# Binding the strand edge of a FeoA-like protein

How does a small protein grip an exposed strand edge flanked by both greasy and charged side chains? Backbone groups that give up water need new hydrogen-bond partners, while the side chains nearby need complementary shapes and charges. That is the problem posed by our target, a bacterial ferrous iron transporter FeoA-like domain-containing protein.

The target sequence: MQAINLTDLKHGKDAQILEISKTLPGVQEKLIAMGILPGKTISLLHSFPSYVFQIGHSRFAVDHEIASAISIKMLEI

The starting minibinder, 69 residues long: QSERELLREARRALPSSDLLRIFRSVLEVARREPPPSEDEYEYIFLARDGGEFRLPNAAQVRAIARALQ

Co-folded model of the target and the binder:
């Protein structure tokens, strides 16, 4: 069974971050420094070709590769 | 911290192919889902090549877009 990531999230759904992958050198550290951490709730605002998501008062914009590194769990309801 | 310094850094960061692509998506979000006030949200861009850039509001996103065209 494969975990899903931010690129799998549909508009109108919130998700909780499970972990950040190490597949892209240096990216994990930058995401963590920006407060993109396991346990945070993400709201998706835009997808493909780039992903815009919101945590609190910050809107983050990343490409597909970085979005794929953000492992999530969908929040029901 | 001066506006001139910020614009110079944005031009350097945004010519990166990854950041320019990401910037266009932010511009569309700022147009389609305008914030309730101009300073409500900060915009943070991260590219896989390690480039990062930060803008304080949607007006700055639009201003940079004009400067890049």
């Amino acid at each position: 069974m494969q975990a899903i990531n931010l690129t799998d999230l549909k508009h109108g759904k919130d998700a909780q971050i499970l972990e950040i992958s190490k597949t892209l050198p240096g990216v994990q550290e930058k995401l963590i420094a920006m407060g993109i951490l396991p346990g945070k709730t993400i709201s998706l605002l835009h997808s493909f070709p780039s992903y815009v998501f919101q945590i609190g008062h910050s809107r983050f914009a990343v490409d597909h590769e970085i979005a794929s590194a953000i492992s999530i769990k969908m929040l029901e309801i | 911290q001066s506006e001139r310094e910020l614009l110079r850094e944005a031009r350097r960061a945004l010519p990166s192919s990854d950041l320019l692509r990401i910037f266009r998506s932010v511009l569309e979000v700022a147009r389609r889902e305008p914030p309730p006030s101009e300073d409500e949200y900060e915009y943070i861009f991260l590219a896989r090549d390690g480039g990062e850039f930060r803008l304080p509001n949607a007006a700055q996103v639009r201003a940079i877009a004009r400067a890049l065209q």

Nothing here is measured; all structures and effects on binding are computed predictions.

The binder's first strand pairs with the backbone of target H57, R59 and A61, and its second helix lies across target L45, H46, S50 and V52. Throughout, edited residues are the binder's, and the partners they contact are the target's.

## The helix and strand together

We begin with I to N at position 22, E to A at 38, L to I at 46 and E to S at 52. I22 grazes target S50 and A61, E38 has no steady partner, L46 meets K30, L31, M34 and I66, and E52 rests on M34. Would this variant be preferred over the start?

Yes, it is predicted to bind better, and all four edits carry forward. N22 hydrogen-bonds to S50 and S52 to K30, while I46 keeps L31 and its backbone bond to A61. The new polar pairs may outweigh the lost packing, though no edit is isolated.

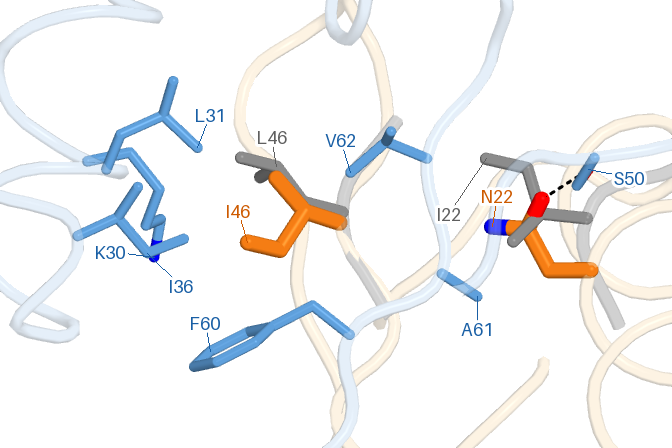
L to I at 46 and I to N at 22 near target L31, S50 and A61, with old side chains gray, new ones orange and target residues blue. In every panel, a dashed line is a polar contact in that particular model; the text follows the consensus of the predictions, so the two can differ.

Take V to P at position 29, E to S at 33 and S to I at 52. V29 covers target L45, H46, V52 and R59, E33 forms a salt bridge with R59, and S52 bonds to K30. Better, worse or a tie?

Far worse, by prediction. P29 only skims H46 and S33 loses R59, although I52 lies against K30 and M34. Proline lacks a backbone amide hydrogen and may distort the helix.

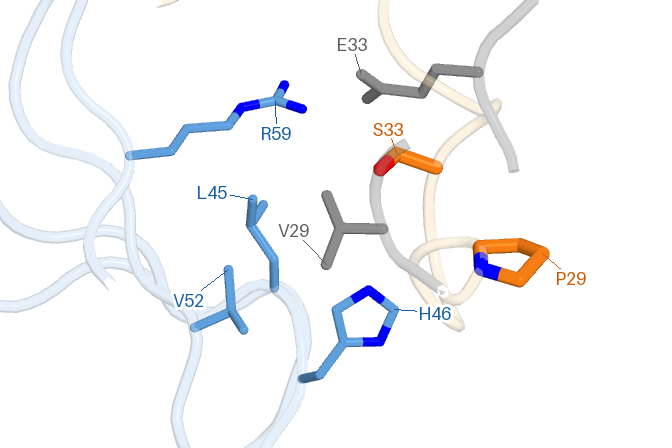
V to P at 29 and E to S at 33 near target L45, H46, V52 and R59.

Consider N to P at position 22, R to T at 32, E to F at 40 and G to Y at 50. N22 bonds to target S50, R32 to L45 and H46, and G50's backbone to K30, while E40 brushes H57. Is binding unchanged?

No, predicted binding falls sharply. No reliable bound arrangement emerges, so contacts cannot tell us why.

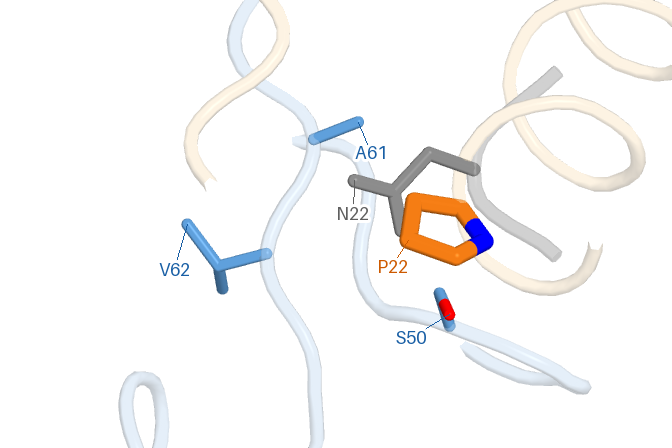
N to P at 22 near target S50, A61 and V62.

## The strand edge and its neighbors

Now come P to A at position 15, A to V at 30 and E to A at 42. Only E42 steadily contacts the target, pairing its backbone with H57 and R59 and bonding to S58. Does the variant bind more or less avidly?

More avidly, the prediction says, and it becomes the running best. A42 keeps the backbone pairing, binder I44 now reaches S58, and A15 and V30 stay off the target. Glutamate seems dispensable at 42, but the gain could also come from a steadier fold.

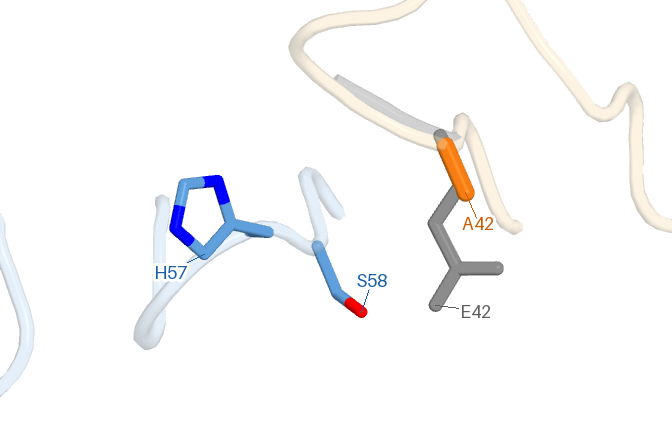
E to A at 42 near target H57 and S58.

Try Y to L at position 41, A to R at 42 and Y to R at 43. Y41 lies against target Q54, H57 and R59, A42 pairs with the strand, and Y43 leans on R59. What happens to complex formation?

It is predicted to be strongly disfavored, and the binder's placement becomes uncertain. Two new arginines beside target R59 plausibly bring repulsion.

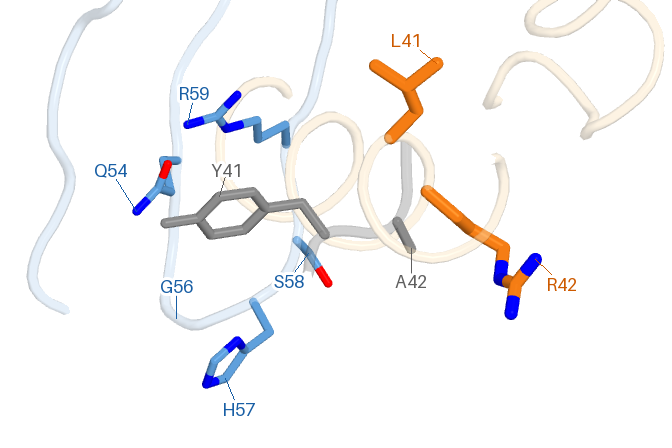
Y to L at 41 and A to R at 42, overlaid on the earlier pose, near target Q54, H57 and R59.

Suppose we change E to L at position 33, I to A at 44, F to W at 45 and R to E at 48. E33 and F45 graze target R59 and A61 respectively, I44 nestles against M34, S58 and F60, and R48 forms salt bridges with D63 and E65. Would this beat the running best?

No, the running best is predicted to bind far better. The new contacts are uncertain, but alanine probably gives up hydrophobic packing, and E48 would face two acids.

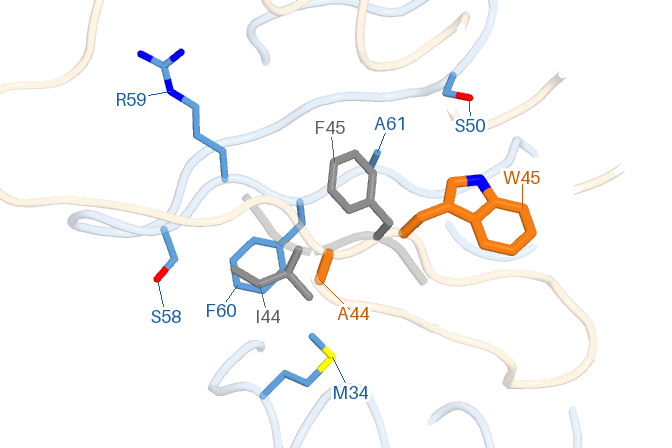
I to A at 44 and F to W at 45 near target M34, F60 and A61.

## The polar rim

Next are R to H at position 21, E to K at 28 and A to K at 47. R21 rests on target P49, E28 brushes H46, and A47 brushes I66. Is this a gain, a loss or a tie?

A large predicted loss. None of the new residues holds a steady contact, and binder R32 loses H46. Such modest changes do not explain the size of the drop.

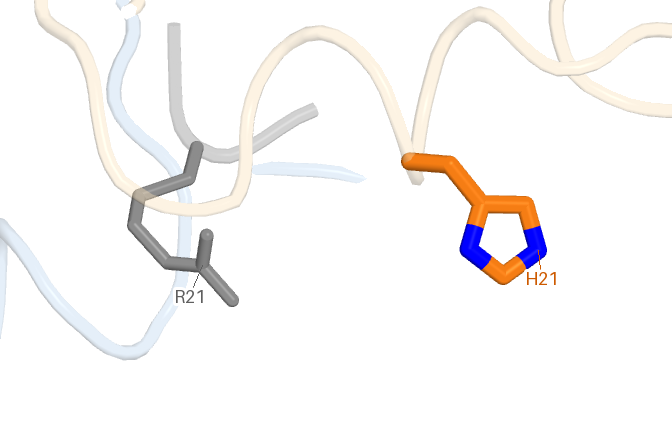
R to H at 21, with the old binder overlaid on the new pose and no target residue close enough to draw.

Take D to E at position 18, E to Q at 33 and E to A at 40. D18 sits near the similarly charged target D63, E33 grazes R59, and E40's backbone bonds to H57. Does binding stay the same?

Yes, it is predicted to be about equal, and the running best stays. E18 still faces D63, and A40 keeps the backbone bond. Binder R32 loses its bonds to L45 and H46, suggesting they are not essential.

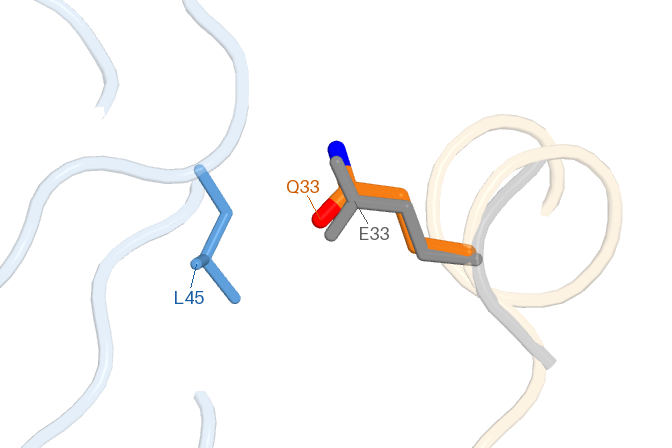
E to Q at 33 near target L45.

Consider V to L at position 26, E to L at 40 and G to V at 50. V26 touches target V52, while the backbones of E40 and G50 bond to H57 and K30 respectively. Is binding more avid or less?

Much less, by prediction. With no dependable model of the complex, the cause remains open.

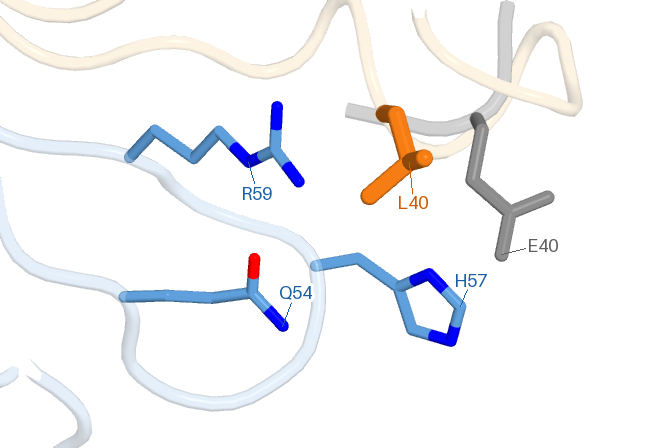
E to L at 40, overlaid on the earlier pose, near target Q54, H57 and R59.

Now change R to Q at position 32, A to E at 47 and R to K at 48. R32 bonds to target L45 and H46, A47 skims I66, and R48 pairs with D63 and E65. How does complex formation respond?

It is predicted to be disfavored. Q32 loses both partners and K48 bridges only to E65, although E47's backbone gains a bond to K30. Arginine's broad charged group may span two acids better than lysine does.

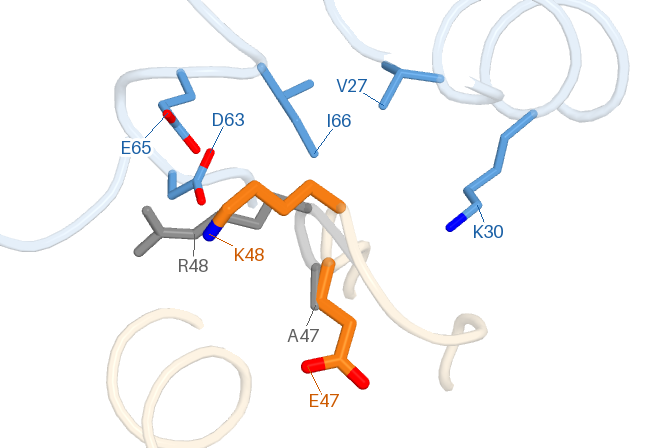
R to K at 48 and A to E at 47 near target K30, D63, E65 and I66.

## The surface around target A61

Try N to P at position 22, V to L at 26 and Y to F at 41. N22 bonds to target S50 and the A61 backbone, V26 touches V52, and Y41 covers Q54, H57 and R59. Would this variant be preferred?

No, the running best is expected to bind better. L26 and F41 keep their partners, but P22 merely rests on A61 and D63. Losing asparagine's hydrogen bonds is a plausible cost.

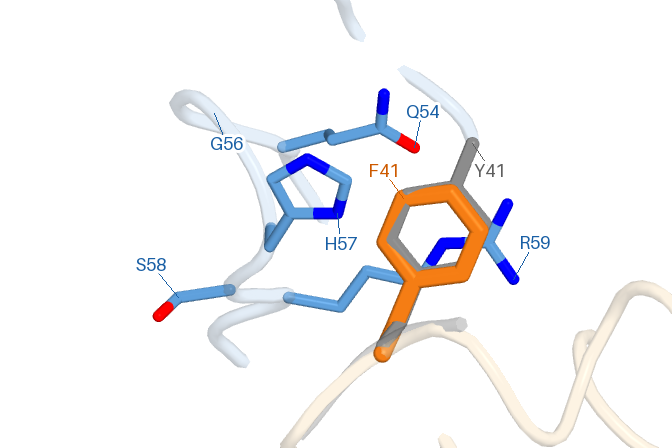
Y to F at 41 near target Q54, H57 and R59.

Here are S to E at position 25, F to P at 45 and R to T at 48. S25 bonds to the backbone of target S50, F45 grazes A61, and R48 bridges to D63 and E65. Better, worse or level?

Far worse in the prediction, with no settled placement. Proline may disrupt the pairing strand, and threonine cannot form salt bridges.

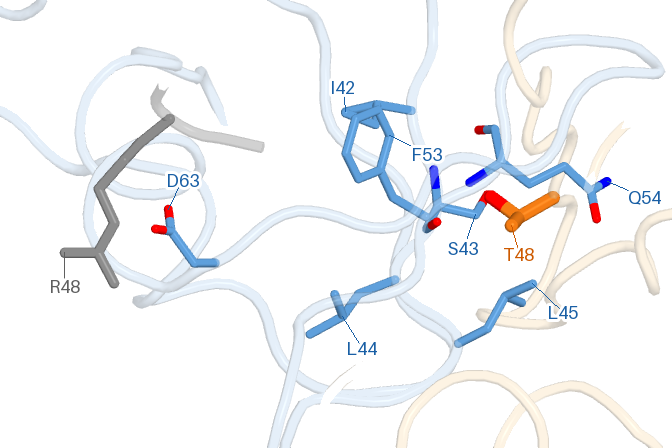
R to T at 48, overlaid on the earlier pose, with target L45, Q54 and D63 among the residues drawn.

Take N to I at position 22, R to T at 32 and I to F at 46. N22 bonds to target S50 and A61, R32 bonds to L45 and H46, and I46 contacts L31 and M34. Is binding left unchanged?

No, predicted binding goes down. F46 additionally reaches V27, K30 and I66, but I22 makes no hydrogen bonds, T32 disengages and binder S25 leaves S50. Wider packing apparently fails to repay the polar losses.

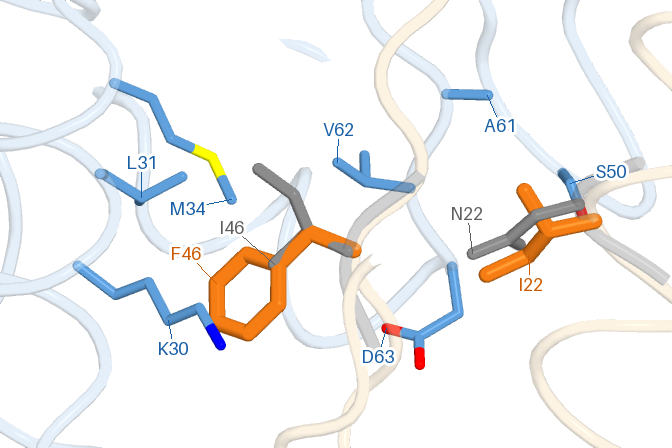
I to F at 46 and N to I at 22 near target L31, M34, S50 and A61.

## The patch at target M34 and F60

Consider S to V at position 25, R to S at 32, Y to D at 43 and I to W at 44. S25 bonds to target S50 and R32 to L45 and H46, while Y43 leans on R59 and I44 on M34, S58 and F60. Does the grip tighten or loosen?

It is predicted to loosen greatly, leaving the contacts unresolved. Removing two hydrogen-bonding side chains along with the ring beside R59 may be too much.

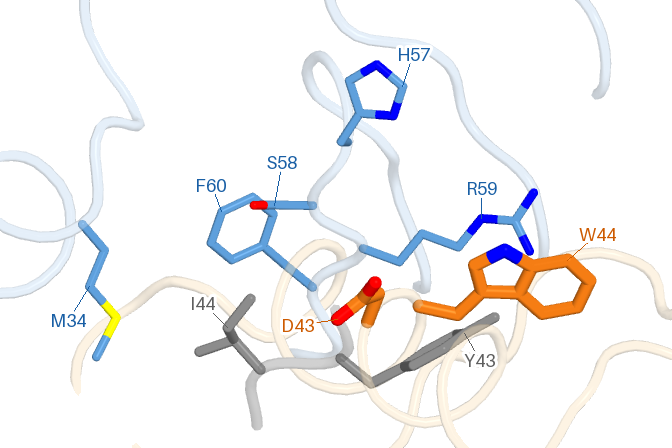
I to W at 44 and Y to D at 43, overlaid on the earlier pose, near target M34, R59 and F60.

Now combine I to W at position 44 with N to H at 22, G to Q at 50 and S to E at 52. I44 sits on target M34, S58 and F60, N22 bonds to S50 and A61, and G50 and S52 both bond to K30. What becomes of complex formation?

It is predicted to be essentially unaffected, so the running best stays. W44 retains M34, F60 and the backbone pairing, H22 bonds to S50, and E52 forms a salt bridge with K30 as Q50 lets go. Position 44 seems to have room for a large ring, at least in this company.

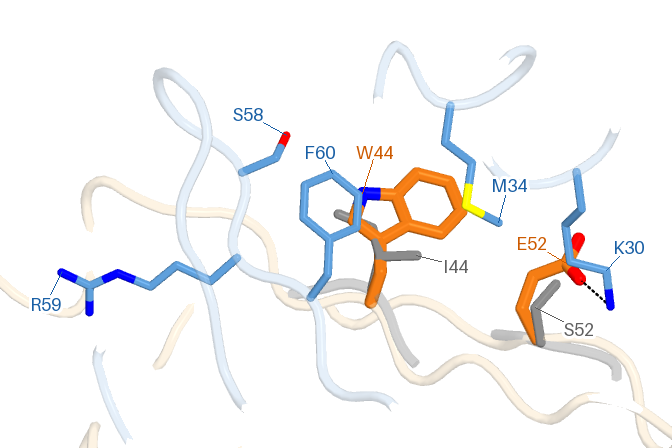
I to W at 44 and S to E at 52 near target K30, M34 and F60.

Suppose we change E to P at position 28, Y to R at 43, I to L at 44 and A to Q at 47. E28 and A47 brush target H46 and I66 respectively, Y43 touches R59, and I44 covers the M34 patch. Would this engage the target better?

No, the prediction strongly prefers the running best and cannot place the variant reliably. A helix proline and an arginine beside target R59 are both suspects.

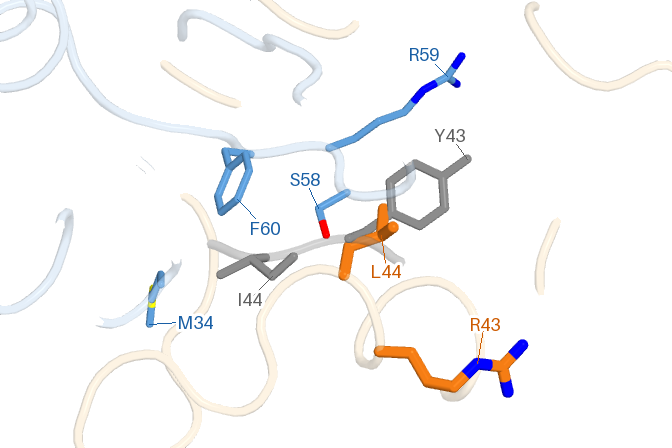
I to L at 44 and Y to R at 43, overlaid on the earlier pose, near target M34, R59 and F60.

Try E to R at position 28, Y to A at 43, I to K at 44 and F to K at 45. E28 and F45 skim target H46 and A61 respectively, Y43 meets R59, and I44 meets M34, S58 and F60. Win, lose or draw?

A heavy predicted loss, without a trustworthy structure. Putting lysine's charge on a greasy patch is probably costly.

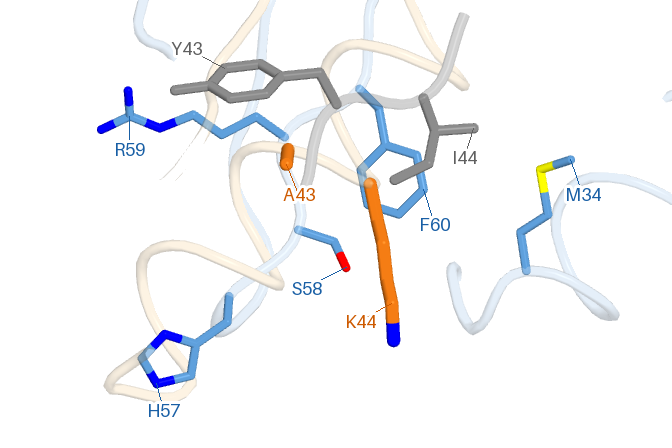
I to K at 44 and Y to A at 43, overlaid on the earlier pose, near target M34, R59 and F60.

Take E to S at position 40, A to M at 42, Y to S at 43 and I to D at 44. E40 and A42 bond through their backbones to target H57, Y43 rests on R59, and I44 covers the M34 patch. Does binding hold steady?

No, predicted binding drops steeply, and the bound arrangement is unclear. Aspartate likely suits neither the strand nor the nonpolar surface.

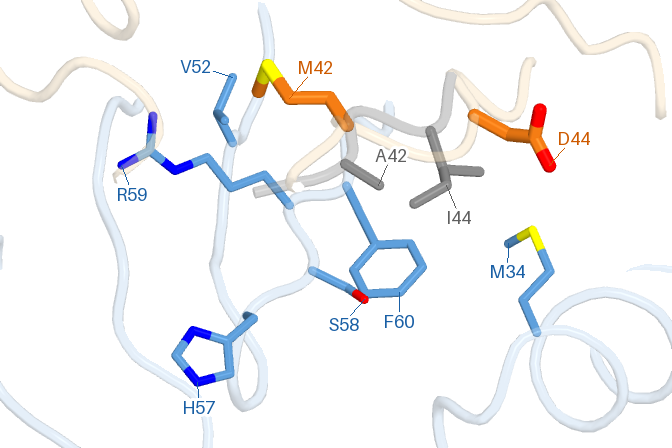
I to D at 44 and A to M at 42 near target M34, H57 and F60.

## The whole interface

The best design carries the edits of the first and fourth variants, giving A15, N22, V30, A38, A42, I46 and S52. It is predicted to bind far better than the start, with a confidently modelled interface.

Its sequence: QSERELLREARRALASSDLLRNFRSVLEVVRREPPPSADEYAYIFIARDGGSFRLPNAAQVRAIARALQ

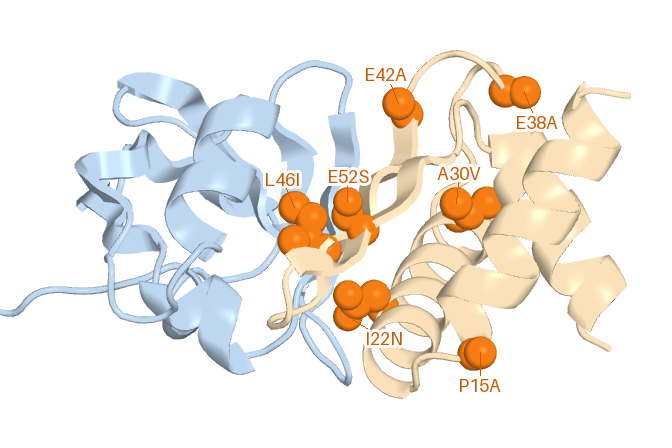
The final complex, with the target pale blue, the binder pale orange and side chains that differ from the start as orange spheres.

So what does this target want? The predictions favor a binder strand whose backbone at 42, 44 and 46 pairs with target H57, R59 and A61. Alanine suffices at 42, while 44 and 46 favor substantial hydrophobic side chains against target L31, M34 and F60. Aromatic rings at 41 and 43 flank target R59, and arginine at 48 meets target D63 and E65.

Along the binder's helix, they favor hydrogen-bonding side chains at 22 and 25 facing target S50, valines at 26 and 29 over target V52, and arginine at 32. A polar residue at binder position 52 suits target K30.

Because the edits come in groups, these preferences are inferences. With that caution, the predictions argue against proline in the contacting helix or strand, charge or a tiny side chain at 44, and giving up binder Y43, F45 or R48.